The target was a colicin D domain-containing protein from the Pseudomonas syringae group.

Target sequence: MFSVSLGLCKGSSGGAKGNSIAEELTNITQKQLDKKFKHASDFGVVTTKKNPQTLAQYESAIKTHMASTSTAQQGTYGFVKDSKVFFNSNTNNAVVLDASGNFVTGFKLSPGTQQFDNFIKNGVLR

Starting nanobody, numbered sequentially along the chain: QVQLVESGGALVQPGGSLRLSCAASGFTVRNSIMRWYRQAPGKEREWVAGMIVRKGYTSYEDSVKGRFTISRDDARNTVYLQMNSLKPEDTAVYYCNVYLLTDYWGQGTQVTVSS

All structures and binding effects here were computed, not measured, and may be mistaken.

The first step changed the binder's arginine 35 to phenylalanine, in CDR1. Arg35 had hydrogen-bonded to the backbone of target Phe119, Ile120 and Lys121 and rested against Lys121. The variant ranked far lower than the starting design, which remained the reference, the best design so far. No reliable binding pose emerged, probably because a phenyl ring cannot replace arginine's hydrogen bond donors.

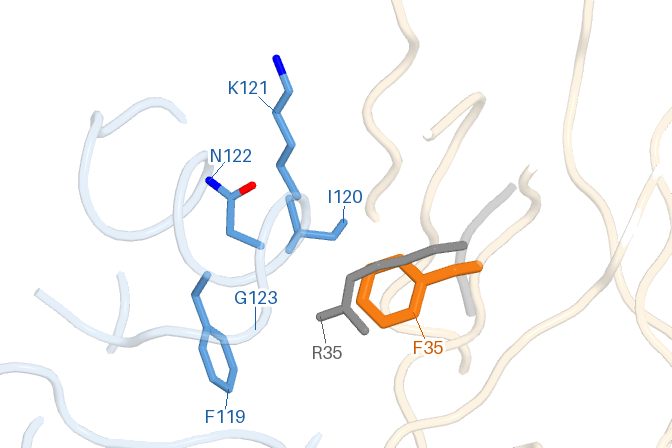
Arginine 35 (gray) to phenylalanine (orange), with target residues Phe119 to Gly123 in blue. Each close-up shows one of several predicted models, with close polar atoms joined by dashes; only those that persist from model to model count as bonds in the text.

Step two changed tyrosine 57 to arginine in the binder's CDR2, where the ring had lain against target Pro111 and Phe116. Predicted affinity was much lower, and the edit was dropped. The complex could not be modelled with confidence; a positive charge may have suited this nonpolar patch poorly.

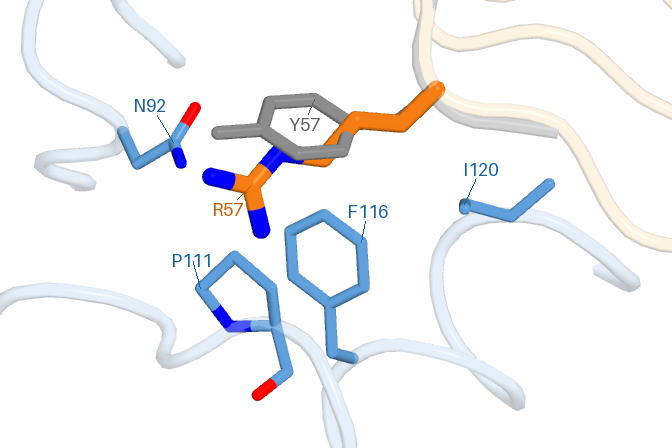
Tyrosine 57 to arginine, laid onto the reference pose near target Pro111 and Phe116.

In step three, the edit was glycine 50 to tyrosine, at a CDR2 position that had only grazed target Ile120. The result was a far poorer predicted binder and was set aside. Its pose was uncertain, but glycine may have left room for the target that a ring would fill.

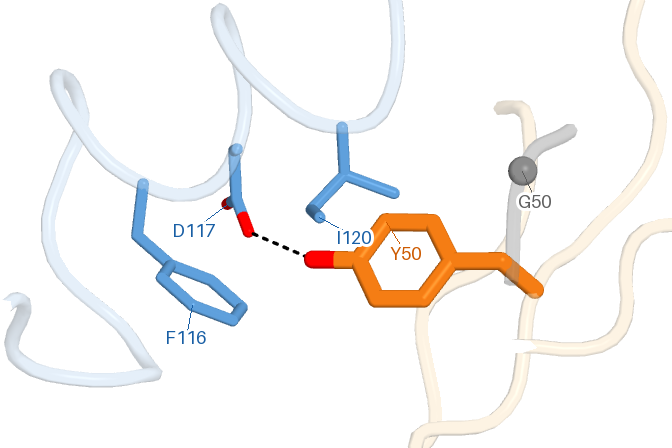
Glycine 50 to tyrosine, with target Phe116, Asp117 and Ile120.

Step four changed the binder's arginine 35 to tryptophan, again replacing the partner of the target backbone from Phe119 to Lys121. This was predicted to be severely damaging, so the reference stood. No trustworthy pose was found. Tryptophan's single donor, fixed in a bulky ring, presumably could not serve several backbone groups.

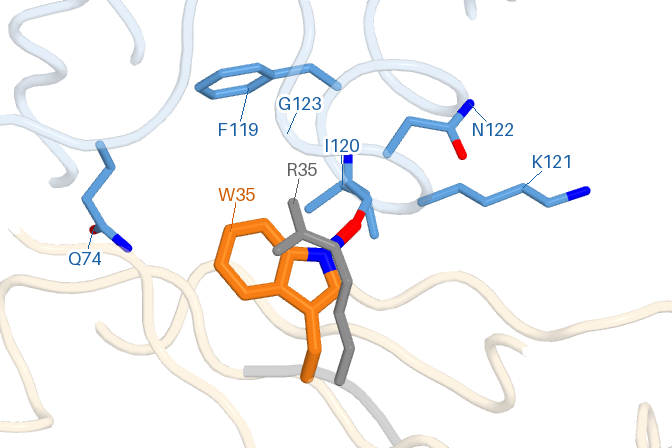
Arginine 35 to tryptophan, with target Gln74 and Phe119 to Gly123.

Step five changed tyrosine 57 to glutamine, removing the binder's ring from target Pro111 and Phe116. The edit was predicted to be tolerated, ranking about level with the reference, but was not adopted. Gln57 still touched target Phe116 and hydrogen-bonded to target Asn92. Elsewhere, binder Ser59 gained a hydrogen bond to target Asp117, while binder Arg54 lost one to target Ser70. Gains and losses may have balanced, suggesting that the ring was dispensable.

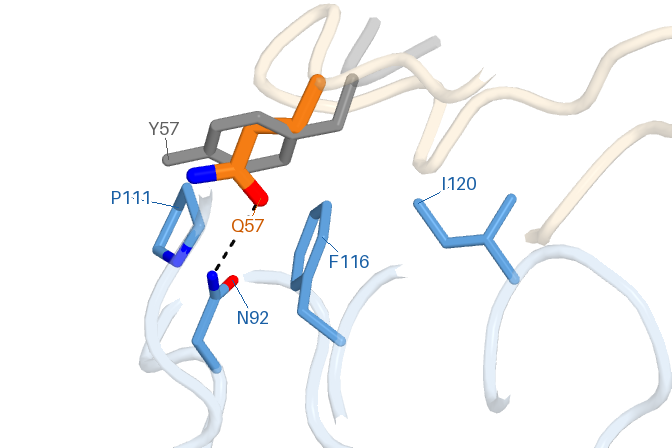
Tyrosine 57 to glutamine, with target Asn92, Pro111 and Phe116.

Step six changed isoleucine 33 to serine in CDR1. Ile33 had packed against target Gln74 and Phe119, and its backbone had hydrogen-bonded to Gln74. The variant was expected to be a much weaker binder and was discarded. It could not be placed reliably. Since serine has the same backbone groups, lost hydrophobic packing was the likelier cause.

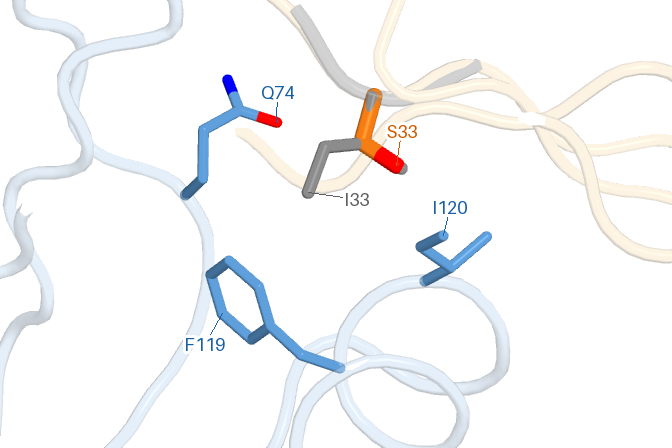
Isoleucine 33 to serine, laid onto the reference pose near target Gln74, Phe119 and Ile120.

The seventh step changed the binder's glycine 50 to leucine, at the glancing contact with target Ile120. It ranked far lower, and glycine stayed. The binding geometry was unresolved. With aromatic and aliphatic replacements faring alike, a shortage of space seemed plausible, although the backbone might also have needed glycine's flexibility.

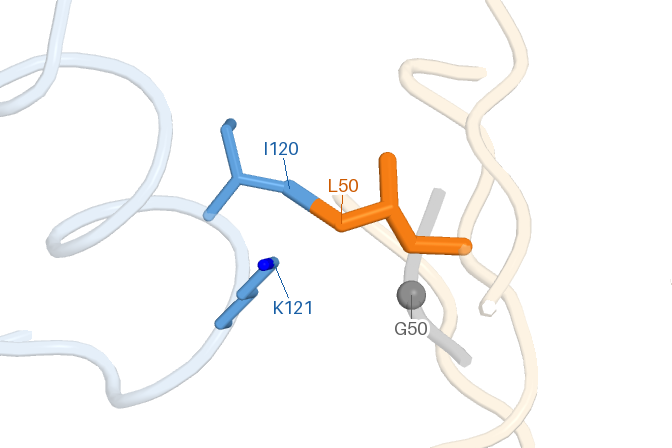
Glycine 50 to leucine, with target Ile120 and Lys121.

Step eight changed arginine 54 to glutamate in CDR2. Arg54 had hydrogen-bonded to target Ser70 and Ser89 and lain against Ser89 and Asn90. Predicted affinity was lower, leaving the reference unchanged. There was no dependable pose to inspect, but glutamate, shorter and lacking donors, probably could not bridge the two serines.

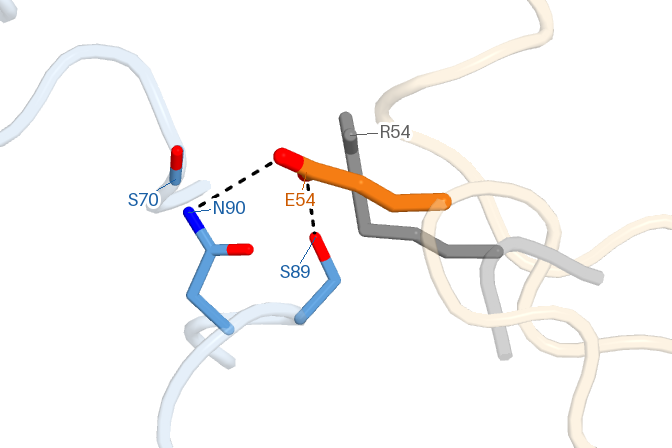
Arginine 54 to glutamate, with target Ser70, Ser89 and Asn90.

In step nine, the binder edit was arginine 35 to asparagine, opposite the target backbone at Phe119, Ile120 and Lys121. This gave a much poorer predicted binder, which was not kept. Again no convincing pose appeared. Asparagine can donate hydrogen bonds but is short, so the three replacements together suggested a need for both reach and multiple donors.

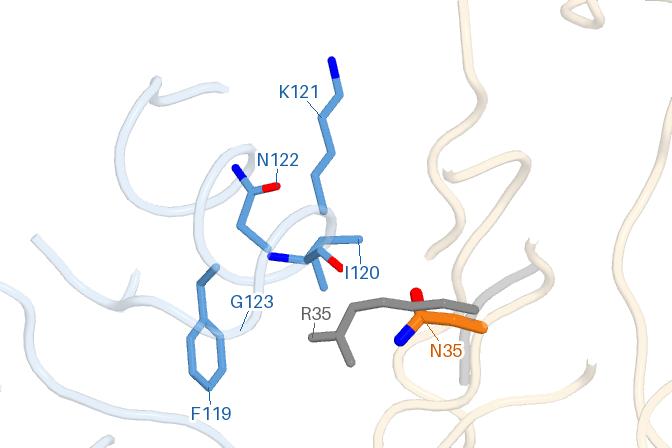
Arginine 35 to asparagine, with target Phe119 to Gly123.

Step ten changed the binder's arginine 54 to lysine, at its contact with target Ser70, Ser89 and Asn90. The variant ranked lower, so arginine was retained. Its placement was doubtful. Because lysine preserves the positive charge, arginine's forked guanidinium group seemed to offer something beyond charge.

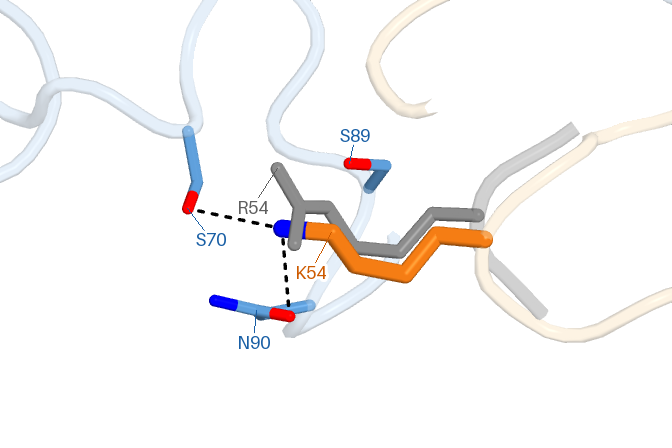
Arginine 54 to lysine, with target Ser70, Ser89 and Asn90.

Step eleven changed serine 32 to tyrosine in CDR1, where the serine had scarcely reached target Gln74. The variant was expected to be a much stronger binder and became the reference. Tyr32 packed against target Ala72 and Gln74. Its broad ring probably covered a stretch of target strand that serine had left exposed.

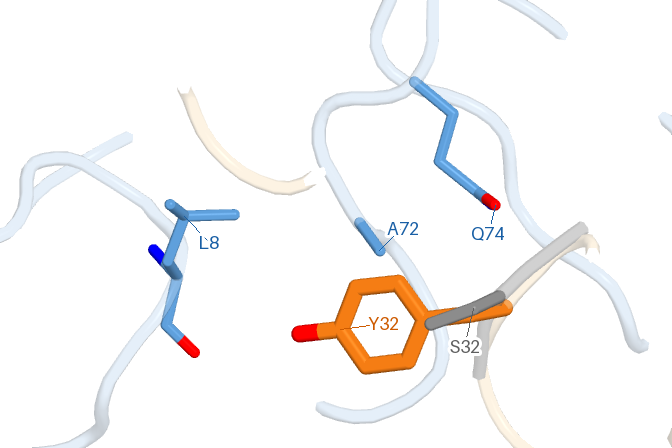
Serine 32 to tyrosine, with target Leu8, Ala72 and Gln74.

With Tyr32 carried forward, step twelve changed the binder's isoleucine 33 to histidine. In this reference, Ile33 touched target Gln74, Phe119 and Ile120 and kept its backbone hydrogen bond to Gln74. The edit was predicted to be highly damaging and was rejected. No pose was credible; a polar ring likely fitted poorly against the two hydrophobic target residues.

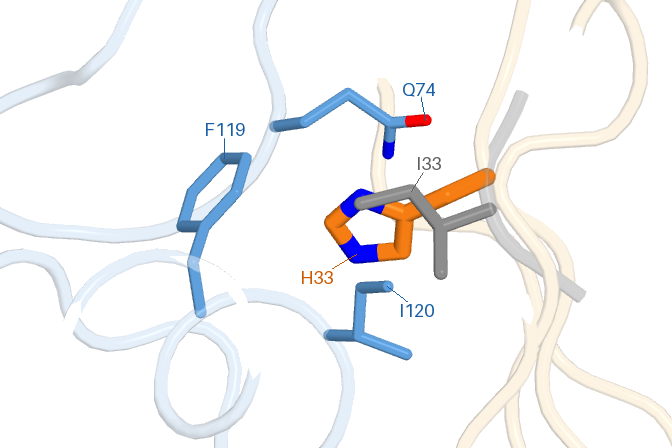
Isoleucine 33 to histidine, with target Gln74, Phe119 and Ile120.

Step thirteen changed arginine 54 to lysine in the Tyr32 binder, where arginine still bonded to target Ser70 and Ser89 and leaned on Ser89 and Asn90. Predicted affinity was far lower, and the reference held. Lys54 kept the Ser70 hydrogen bond and the Ser89 packing, but lost the bond to Ser89 and the packing against Asn90. A single amino group apparently could not span both serines.

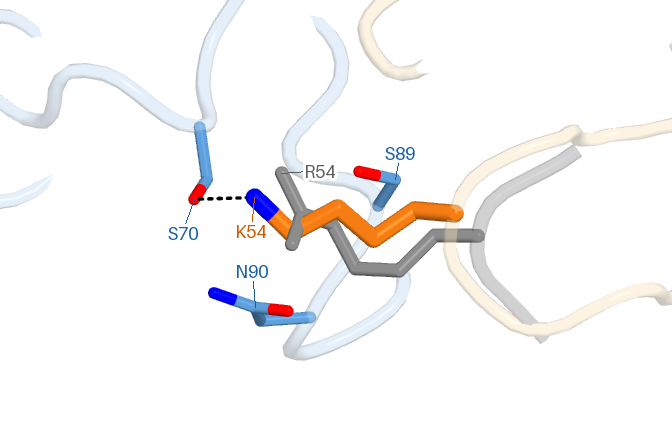
Arginine 54 to lysine, beside target Ser70, Ser89 and Asn90.

Step fourteen changed the binder's isoleucine 33 to valine, at its contact with target Gln74, Phe119 and Ile120. This design ranked higher and took over as the reference. Val33 kept the backbone hydrogen bond to Gln74 and the packing with Phe119 and Ile120, though it no longer packed against Gln74. The pose shifted, and binder Arg35 gained contact with target Asn122. Removing one carbon while staying branched and nonpolar may have let the surfaces settle together better.

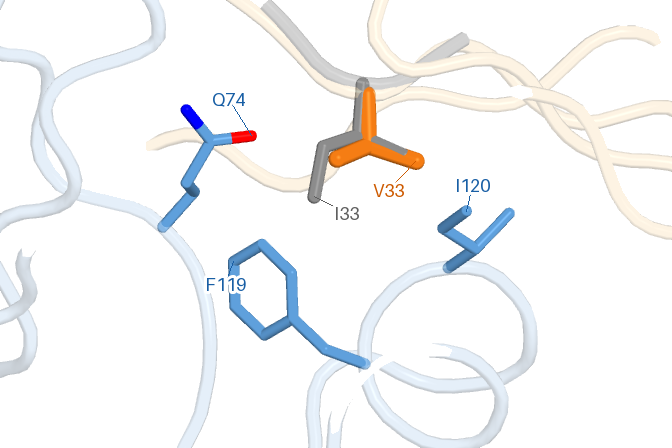
Isoleucine 33 to valine, with target Gln74, Phe119 and Ile120.

Step fifteen, made with Tyr32 and Val33 in the binder, changed leucine 100 to methionine in CDR3. The leucine had only brushed target Gln73 and Gln74. The edit was predicted to be advantageous and joined the reference. Met100 formed a backbone-to-backbone hydrogen bond with target Gly75. The side chain's role was therefore probably indirect, with unbranched methionine perhaps allowing the loop closer to the target strand.

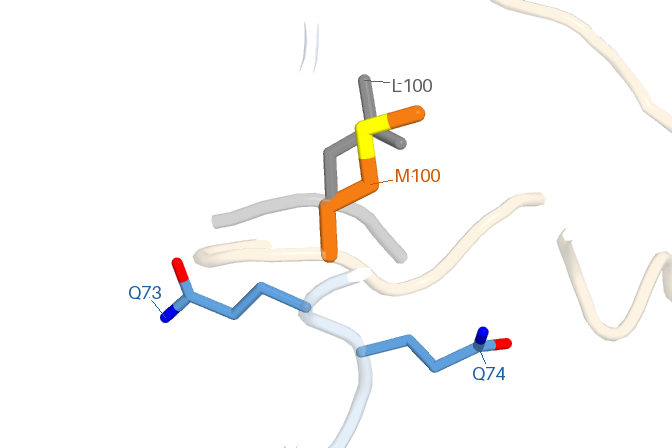
Leucine 100 to methionine, with target Gln73 and Gln74.

Step sixteen changed isoleucine 52 to serine in CDR2, where Ile52 had nestled against target Phe87, Phe116 and Ile120. The variant ranked far lower and was not kept. Ser52 made only marginal contact with target Phe87, Asn92 and Ile120. Binder Val53 gained packing against target Ser89, but binder Arg54 lost its hydrogen bond to Ser89 and its packing with Ser89 and Asn90. Removing a hydrophobic anchor seemed to unsettle the neighbouring polar contacts too.

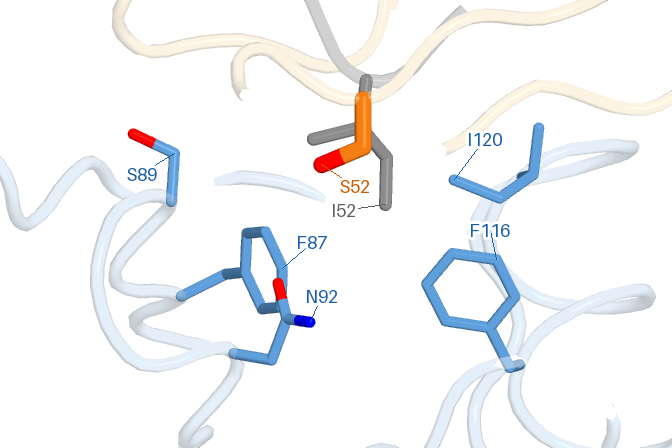
Isoleucine 52 to serine, with target Phe87, Ser89, Asn92, Phe116 and Ile120.

The best design overall ranked far higher than the start and had a confidently predicted interface. It combined serine 32 to tyrosine, isoleucine 33 to valine and leucine 100 to methionine.

Final sequence: QVQLVESGGALVQPGGSLRLSCAASGFTVRNYVMRWYRQAPGKEREWVAGMIVRKGYTSYEDSVKGRFTISRDDARNTVYLQMNSLKPEDTAVYYCNVYMLTDYWGQGTQVTVSS

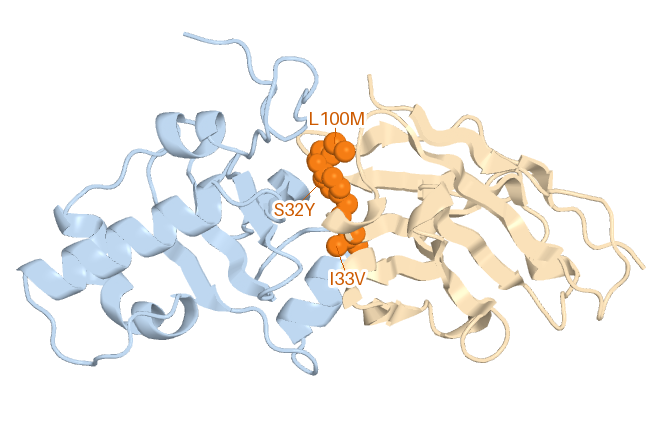
The final complex, with the target pale blue, the binder pale orange and the changed side chains as orange spheres.

Against this target, the predictions favored two binder arginines: Arg35 to hydrogen-bond to the target backbone from Phe119 to Lys121, and Arg54 to bridge target Ser70 and Ser89. They also favored branched nonpolar side chains, with binder Ile52 against target Phe87, Phe116 and Ile120, and binder Val33 against Phe119 and Ile120. Along the target strand from Ala72 to Gly75, they preferred tyrosine at binder position 32 for packing and methionine at 100, where the backbones paired.

Binder position 57 accepted tyrosine or glutamine, but arginine was disfavored there. The predictions likewise argued against bulk at binder position 50, polar side chains at 33 or 52, and replacing either key arginine, even with lysine at 54.